The target is a CUB domain of human CUB and sushi domain-containing protein 1: CPANEVRTGSSGVILSPGYPGNYFNSQTCSWSIKVEPNYNITIFVDTFQSEKQFDALEVFDGSSGQSPLLVVLSGNHTEQSNFTSRSNQLYLRWSTDHATSKKGFKIRYAAP

The starting antibody Fv has a heavy chain (HC) and a light chain (LC), each numbered sequentially: VH: EVTLKESGPALVKPTQTLTLTCTFSGFSLLKSIFYAGWIRQPPGKALEWLANIRRSGAKFYNPSLKNRLTISKDTSKNQVVLTMTNMDPVDTATYYCARLPVQDDEVWGQGTMVTVSS VL: DIQMTQSPSSLSASVGDRVTITCLASEDLFNYLAWYQQKPGKAPKLLIYATSRLESGVPSRFSGSGSGTDYTLTISSLQPEDFATYYCQQTASNYYTFGGGTKVEIK

Here is the predicted structure of the unmutated complex.
Amino acid sequence: CPANEVRTGSSGVILSPGYPGNYFNSQTCSWSIKVEPNYNITIFVDTFQSEKQFDALEVFDGSSGQSPLLVVLSGNHTEQSNFTSRSNQLYLRWSTDHATSKKGFKIRYAAP
Amino acid sequence: EVTLKESGPALVKPTQTLTLTCTFSGFSLLKSIFYAGWIRQPPGKALEWLANIRRSGAKFYNPSLKNRLTISKDTSKNQVVLTMTNMDPVDTATYYCARLPVQDDEVWGQGTMVTVSS
Amino acid sequence: DIQMTQSPSSLSASVGDRVTITCLASEDLFNYLAWYQQKPGKAPKLLIYATSRLESGVPSRFSGSGSGTDYTLTISSLQPEDFATYYCQQTASNYYTFGGGTKVEIK
């Protein structure tokens, strides 16, 4: 489970630990995405399945958990979604409780 | 089922400090992801956001009111508390607490009317 | 601070009408825009987040669109239960700003 894994490329994929298998309980994982200044970042939610309310992916528009929220994902998302940042940075934080795991997530991101 | 209940005085005199408590039922502030906040609405007027608190304890305030507002949480009592100083008759409003959006999971309290008058 | 201008402030419509409500922001919101419905004496209800994402249980006659500073809520065929006040809200910052509201009344 990464702790602030840094991504500096203009595109990439972020997976829940254990993907495509179920994610693990009692984890807090985080990633930072930083692209060139003057570009924003679009995330694409390919797969998301978690225990609603308790297991969530927080996506912050900026460099830390103090930044504005872009989106918080929890539960099931069966439709393809995308969300675009205002800034050139995203901070993602994945938190799971002590029980019940599900398929987890596959998120792609891209900058122009 | 998650429910939220606002509690506090119905009547406050000008210059006094208002303290409002939001009590969560069916949901643990300690054990789960939450984003909680306070919103008010003067009679017949628009909604006005006041403050949010994140699970981490990070606090955010309406910029025009930030020196009058304090938000806090007490996870042992499953409560979120708002304090607003120097109340004025223009602050007469219905005050709502809400658990703010985690998709499909936004819940509001019923609201509590606070009247500020001498 | 981000300012939100919502129009119209009120409108009259009949059941079956298409209703359009607009919200203008003082700066680019990058689709950080939500829509709420409020009936008299009730707390507001979230309808749409992230400009176009319907909250669960919200009828498909509601849709949101827009980008930049200009955002729109559309009700494709107004129903009796849709007579209410509607608010936009920017969520692009660590503080939030509601629009002034649009009261949708029976014609």
């Amino acid at each position: 489970c990464p702790a602030n894994e840094v991504r500096t490329g203009s595109s990439g994929v972020i997976l829940s630990p254990g993907y495509p298998g179920n994610y693990f309980n009692s984890q807090t994982c985080s990633w930072s995405i930083k692209v060139e200044p003057n570009y924003n970042i679009t995330i694409f939610v390919d797969t998301f399945q978690s225990e609603k309310q308790f297991d969530a992916l927080e996506v912050f528009d900026g460099s830390s958990g103090q930044s504005p929220l872009l989106v918080v994902l929890s539960g099931n998302h069966t439709e393809q979604s995308n969300f675009t940042s205002r800034s050139n940075q995203l901070y993602l934080r994945w938190s799971t409780d002590h029980a019940t795991s599900k398929k987890g997530f596959k998120i792609r991101y891209a900058a122009p | 089922e998650v429910t939220l209940k606002e509690s506090g005085p119905a009547l406050v005199k000008p210059t006094q400090t208002l303290t409002l408590t939001c009590t969560f039922s069916g949901f643990s502030l300690l054990k789960s992801i939450f984003y909680a906040g306070w919103i008010r609405q003067p009679p017949g007027k628009a909604l006005e956001w006041l403050a949010n608190i994140r699970r981490s304890g990070a606090k955010f305030y309406n910029p025009s009111l930030k020196n009058r507002l304090t938000i806090s949480k007490d996870t042992s009592k499953n409560q979120v508390v708002l304090t607003m100083t120097n109340m004025d008759p223009v602050d007469t409003a219905t005050y709502y607490c809400a658990r703010l959006p985690v998709q499909d999971d936004e819940v509001w309290g019923q609201g509590t009317m606070v009247t500020v008058s001498s | 601070d981000i300012q939100m201008t919502q129009s119209p402030s009120s409108l009259s419509a009949s059941v079956g009408d298409r209703v359009t409500i607009t919200c203008l922001a003082s700066e680019d919101l990058f689709n950080y825009l939500a829509w709420y419905q409020q009936k008299p004496g009730k707390a507001p209800k979230l309808l749409i987040y992230a400009t176009s994402r319907l909250e669960s249980g919200v009828p498909s006659r509601f849709s949101g669109s827009g980008s930049g500073t200009d955002y729109t809520l559309t009700i494709s065929s107004l129903q009796p239960e849709d007579f209410a006040t509607y608010y936009c809200q920017q969520t692009a910052s660590n503080y939030y700003t509601f629009g002034g509201g649009t009261k949708v009344e029976i014609k």

All structures and effects described here are computed predictions, not measurements.

## Design 1

Problem: HC Arg55, in CDR-H2, only grazes target Ser95. What does HC Arg55His do?

Solution: It is predicted to strengthen binding and becomes the baseline. The histidine hydrogen bonds to target Glu58, probably because its shorter side chain puts a donor at a suitable distance from the carboxylate. A backbone hydrogen bond to target Arg86 also shifts from LC Ala92 to LC Asp28.

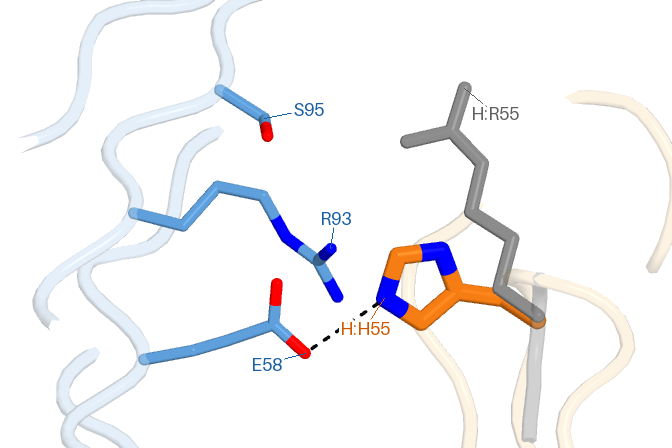
HC Arg55His, with the old side chain gray, the new one orange, and target Glu58, Arg93 and Ser95 blue. Only one of the repeated predictions is pictured each time, with dashes for its possible hydrogen bonds; the discussion ignores those that don't recur across predictions.

## Design 2

Problem: LC Arg53, in CDR-L2, hydrogen bonds to the backbone of target Asn82 and rests against target Phe83. Does LC Arg53Lys matter?

Solution: The prediction hardly moves, and the baseline stays. Lysine makes the same contacts, suggesting that either long, positive side chain serves.

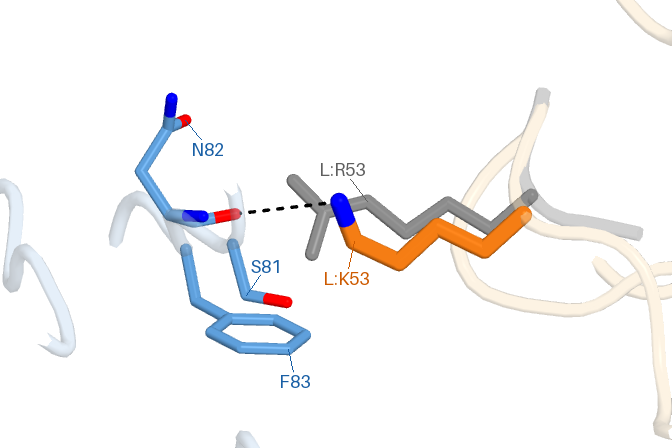
LC Arg53Lys beside target Ser81, Asn82 and Phe83.

## Design 3

Problem: HC Gln103, in CDR-H3, lies against target His77. How does HC Gln103Leu fare?

Solution: It ranks lower and is dropped. Leucine settles on target Val72 and Ser74 instead, while the LC loses contacts with target Asp61, Asn82 and Phe83. The new hydrophobic packing apparently cannot replace a polar amide beside target His77.

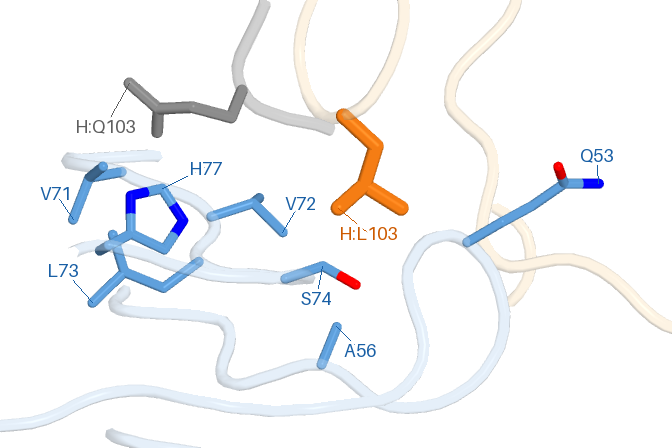
HC Gln103Leu with target residues including Val72, Ser74 and His77.

## Design 4

Problem: HC Asp105, in CDR-H3, makes marginal contact with target Lys52. What follows when HC Asp105Gln removes its charge?

Solution: The design ranks about level, so aspartate stays. Glutamine finds no lasting partner, while CDR-H1 gains contacts with target Gln53, Phe54 and Asp55. The old contact may be worth little, or these gains may offset its loss.

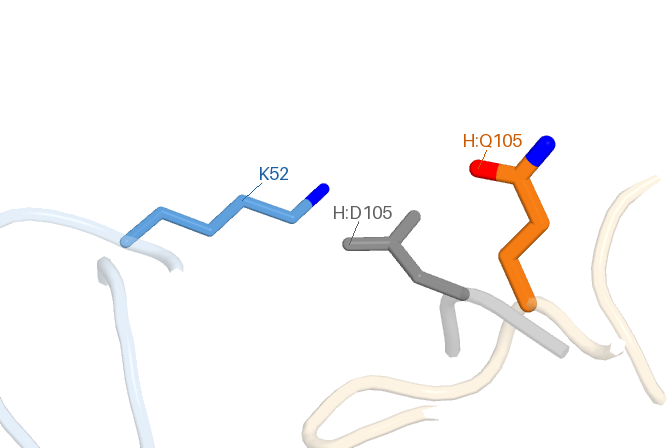
HC Asp105Gln near target Lys52.

## Design 5

Problem: HC Lys31, in CDR-H1, brushes target Phe54. What is the effect of HC Lys31Ser?

Solution: The design comes out slightly ahead in the prediction and becomes the baseline. Serine sits against target Phe54, and HC Ser32 meets target Gln53. LC Tyr32 trades target Asp61 for the backbone of target Thr84, and LC Arg53 loses its hydrogen bond. A smaller residue may let CDR-H1 lie closer, though the evidence is thin.

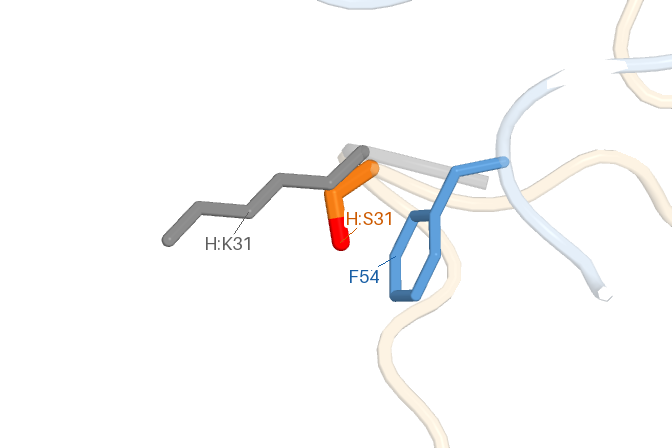
HC Lys31Ser beside target Phe54.

## Design 6

Problem: LC Phe30, in CDR-L1, touches target Asn40 and Arg86. How does LC Phe30Gln compare?

Solution: This mutation is predicted to improve binding and joins the baseline. Glutamine keeps only the contact with target Arg86, so the contacts do not explain the gain. These polar surroundings may prefer a side chain with a polar tip.

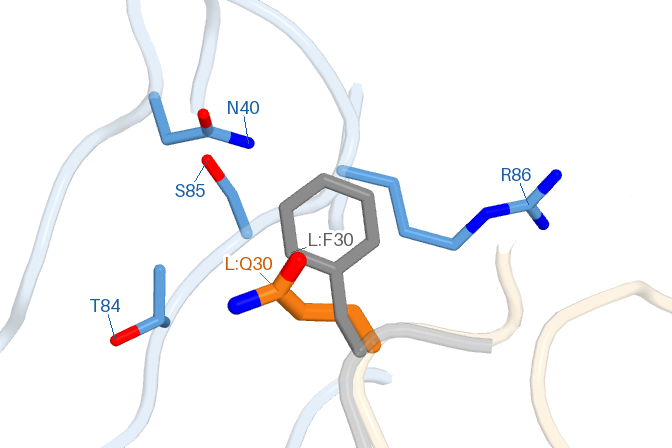
LC Phe30Gln with target Asn40, Thr84, Ser85 and Arg86.

## Design 7

Problem: LC Ala92, in CDR-L3, nestles against target Arg86 and hydrogen bonds to it through its own backbone. What does LC Ala92Val do?

Solution: It is predicted to weaken binding sharply, and alanine stays. Valine still touches the arginine but lacks the hydrogen bond. LC Asn94 loses target Pro68, and CDR-H1 contacts rearrange. Design 1 loses the same bond without harm, so a likelier cause is that the branched side chain crowds the site and shifts the binder.

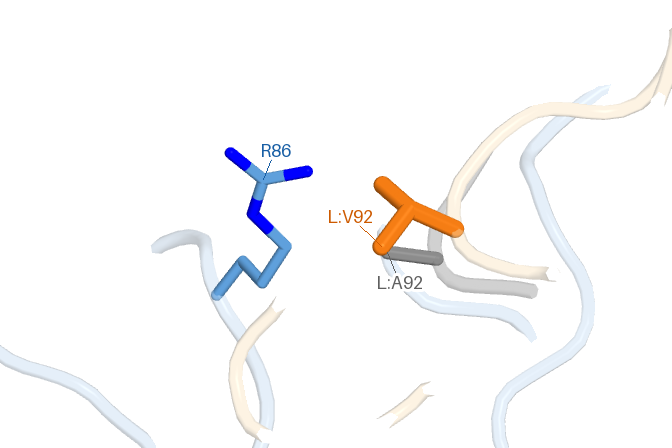
LC Ala92Val next to target Arg86.

## Design 8

Problem: HC Ser31 rests on target Phe54. What happens when HC Ser31Lys restores the original residue?

Solution: The ranking is essentially unchanged, and serine remains. Lysine again only skims the ring, while HC Arg54 gains contact with target Leu69. The small advantage in Design 5 therefore looks marginal or dependent on context.

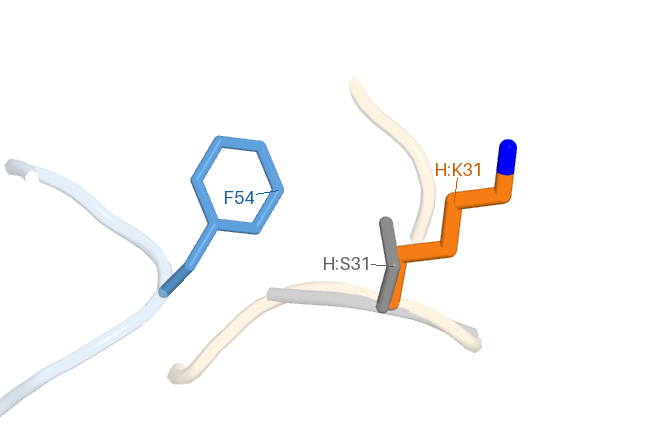
HC Ser31Lys beside target Phe54.

## Design 9

Problem: HC Glu106, in CDR-H3, has no persistent contact with the target. Does shortening it through HC Glu106Asp change anything?

Solution: The mutation is expected neither to help nor to hurt, and is not kept. Aspartate also lacks a target partner and preserves the charge, which probably explains the tie.

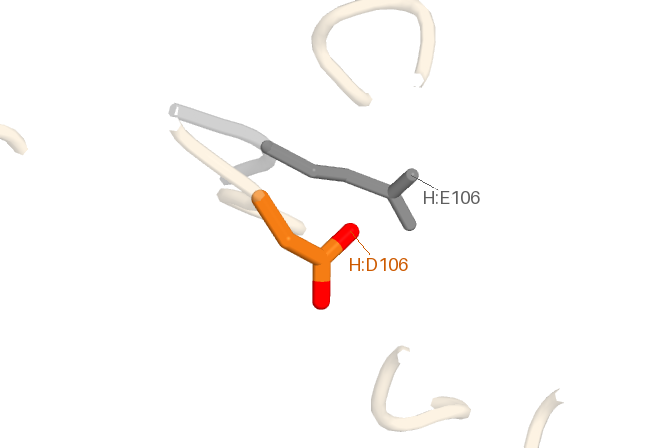
HC Glu106Asp, with no target residue near enough to show.

## Design 10

Problem: LC Gln30 leans on target Arg86. How does an aromatic ring fare here, in LC Gln30Tyr?

Solution: It ranks alongside the baseline, which keeps glutamine. Tyrosine touches target Asn40 and Arg86, as phenylalanine does. Among other shifts, LC Arg53 gains a salt bridge to target Glu79 and LC Ala92 loses its hydrogen bond. Since a ring is tolerated, the polarity shared by tyrosine and glutamine may be what sets them apart from phenylalanine.

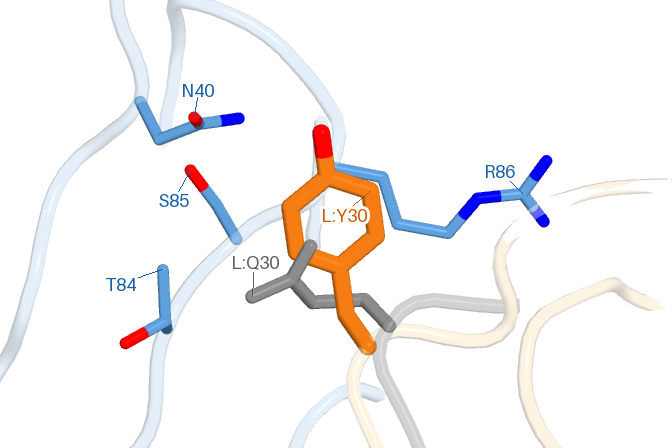
LC Gln30Tyr with target Asn40, Thr84, Ser85 and Arg86.

## Design 11

Problem: LC Tyr32, in CDR-L1, contacts target Leu70 and hydrogen bonds to the backbone of target Thr84. What does LC Tyr32Arg bring?

Solution: Predicted binding is about the same, so tyrosine stays. Arginine preserves both contacts and adds a salt bridge to target Asp61, but also lies against target Arg86. Repulsion between the positive charges may cancel the new attraction.

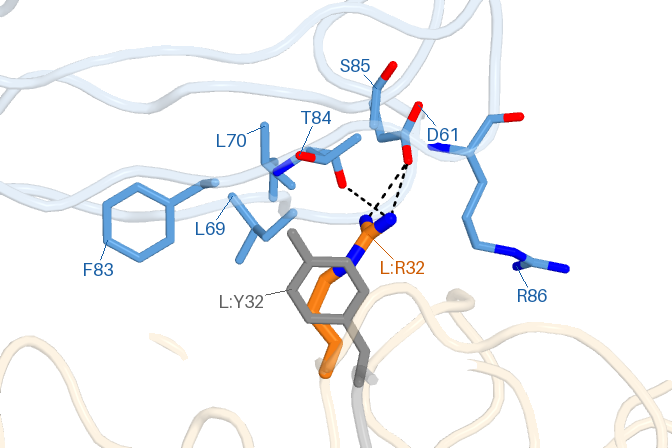
LC Tyr32Arg among target residues including Asp61, Leu70, Thr84 and Arg86.

## Design 12

Problem: HC Tyr35, in CDR-H1, hydrogen bonds to target Glu58 and covers target Leu69 and Val72. What results from HC Tyr35Asn?

Solution: The design falls far behind in the prediction and is discarded. The binder cannot be placed reliably, so its new contacts are unknown. Asparagine is probably too short and polar to both reach the carboxylate and cover the hydrophobic patch.

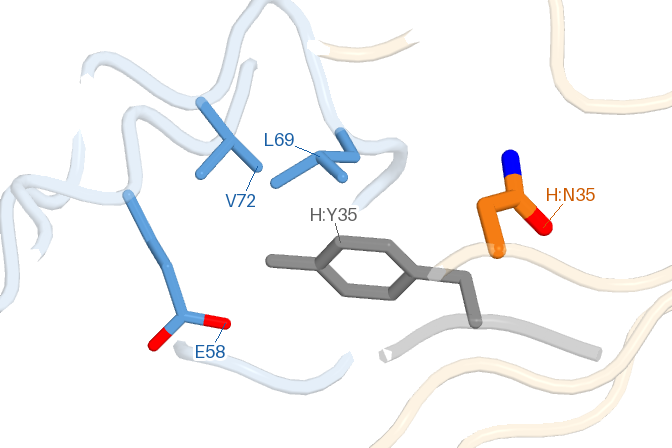
HC Tyr35Asn with target Glu58, Leu69 and Val72.

## Design 13

Problem: In the current baseline, HC Gln103 both touches and hydrogen bonds to target His77. How does HC Gln103Tyr compare?

Solution: It ranks slightly lower, and glutamine remains. Tyrosine lies against target Lys52 and Gln53, with a backbone hydrogen bond to the lysine. Like leucine, it gives up target His77, which suggests that this contact is worth keeping.

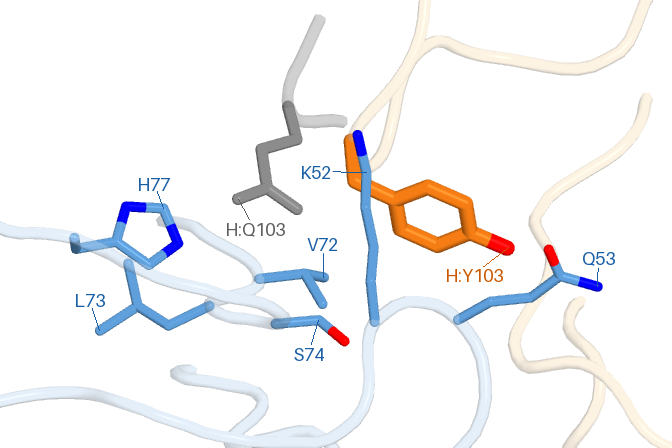
HC Gln103Tyr with target residues including Lys52, Gln53 and His77.

## Design 14

Problem: LC Tyr32 still engages target Leu70 and Thr84. What happens when LC Tyr32Ala trims it to a methyl group?

Solution: The prediction shows little difference, and the baseline stands. Alanine has no stable target contact, but HC Arg54 picks up target Leu69 and HC Gln103 reaches target Val71 and Val72. Either the tyrosine contributes little or the HC compensates.

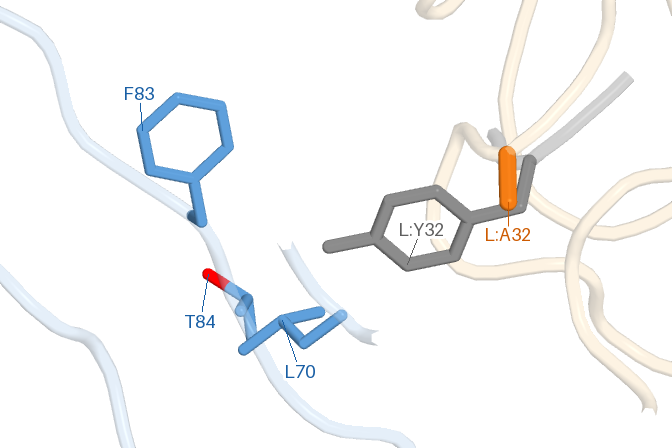
LC Tyr32Ala near target Leu70, Phe83 and Thr84.

## Design 15

Problem: HC Phe60, in CDR-H2, lies against target Gln66. What is the effect of HC Phe60Gln?

Solution: It is predicted to impair binding severely and is rejected. No dependable arrangement of the complex emerges, so new contacts cannot be assigned. The ring may offer target Gln66 a flat surface, or brace the binder's own loops, in a way flexible glutamine cannot.

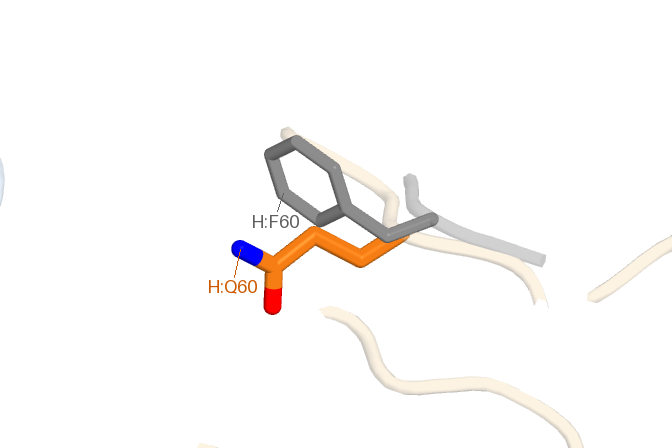
HC Phe60Gln, with the old binder overlaid on the new pose and no target residue near enough to show.

## What the predictions favor

The best design carries HC Lys31Ser + HC Arg55His + LC Phe30Gln and ranks far higher than the start, with a confidently modelled interface: VH: EVTLKESGPALVKPTQTLTLTCTFSGFSLLSSIFYAGWIRQPPGKALEWLANIRHSGAKFYNPSLKNRLTISKDTSKNQVVLTMTNMDPVDTATYYCARLPVQDDEVWGQGTMVTVSS VL: DIQMTQSPSSLSASVGDRVTITCLASEDLQNYLAWYQQKPGKAPKLLIYATSRLESGVPSRFSGSGSGTDYTLTISSLQPEDFATYYCQQTASNYYTFGGGTKVEIK

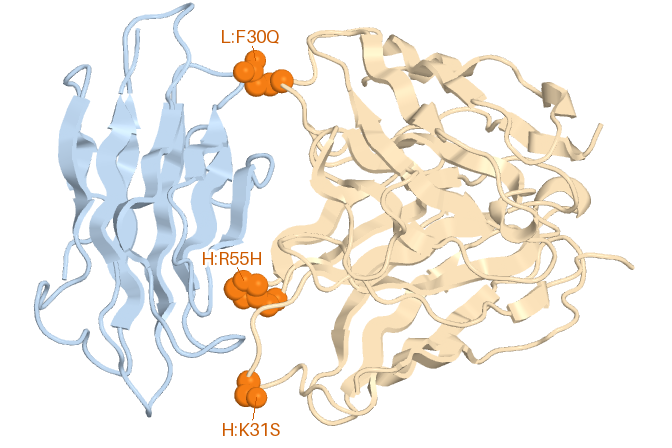
The final complex, with the target pale blue, the binder pale orange and the mutated side chains as orange spheres.

On the HC, the predictions favor aromatic residues at two positions: Tyr35, spanning target Glu58, Leu69 and Val72, and Phe60, against target Gln66. They also prefer a compact hydrogen bond donor, HC His55, facing target Glu58, and an amide, HC Gln103, facing target His77. Serine at HC 31 is at most a slight advantage.

On the LC, Glu27, Asp28, Gln30 and Ala92 gather around target Arg86. Here the predictions favor small alanine at LC 92 and a polar-tipped residue, glutamine or tyrosine, at LC 30.

LC 32, LC 53, HC 105 and HC 106 tolerate the substitutions tried, so neither an added salt bridge nor a lost contact necessarily changes predicted binding. The changes to avoid are replacing the HC Tyr35 or HC Phe60 ring with an amide, adding branched bulk at LC 92, and trading the target His77 contact for packing elsewhere.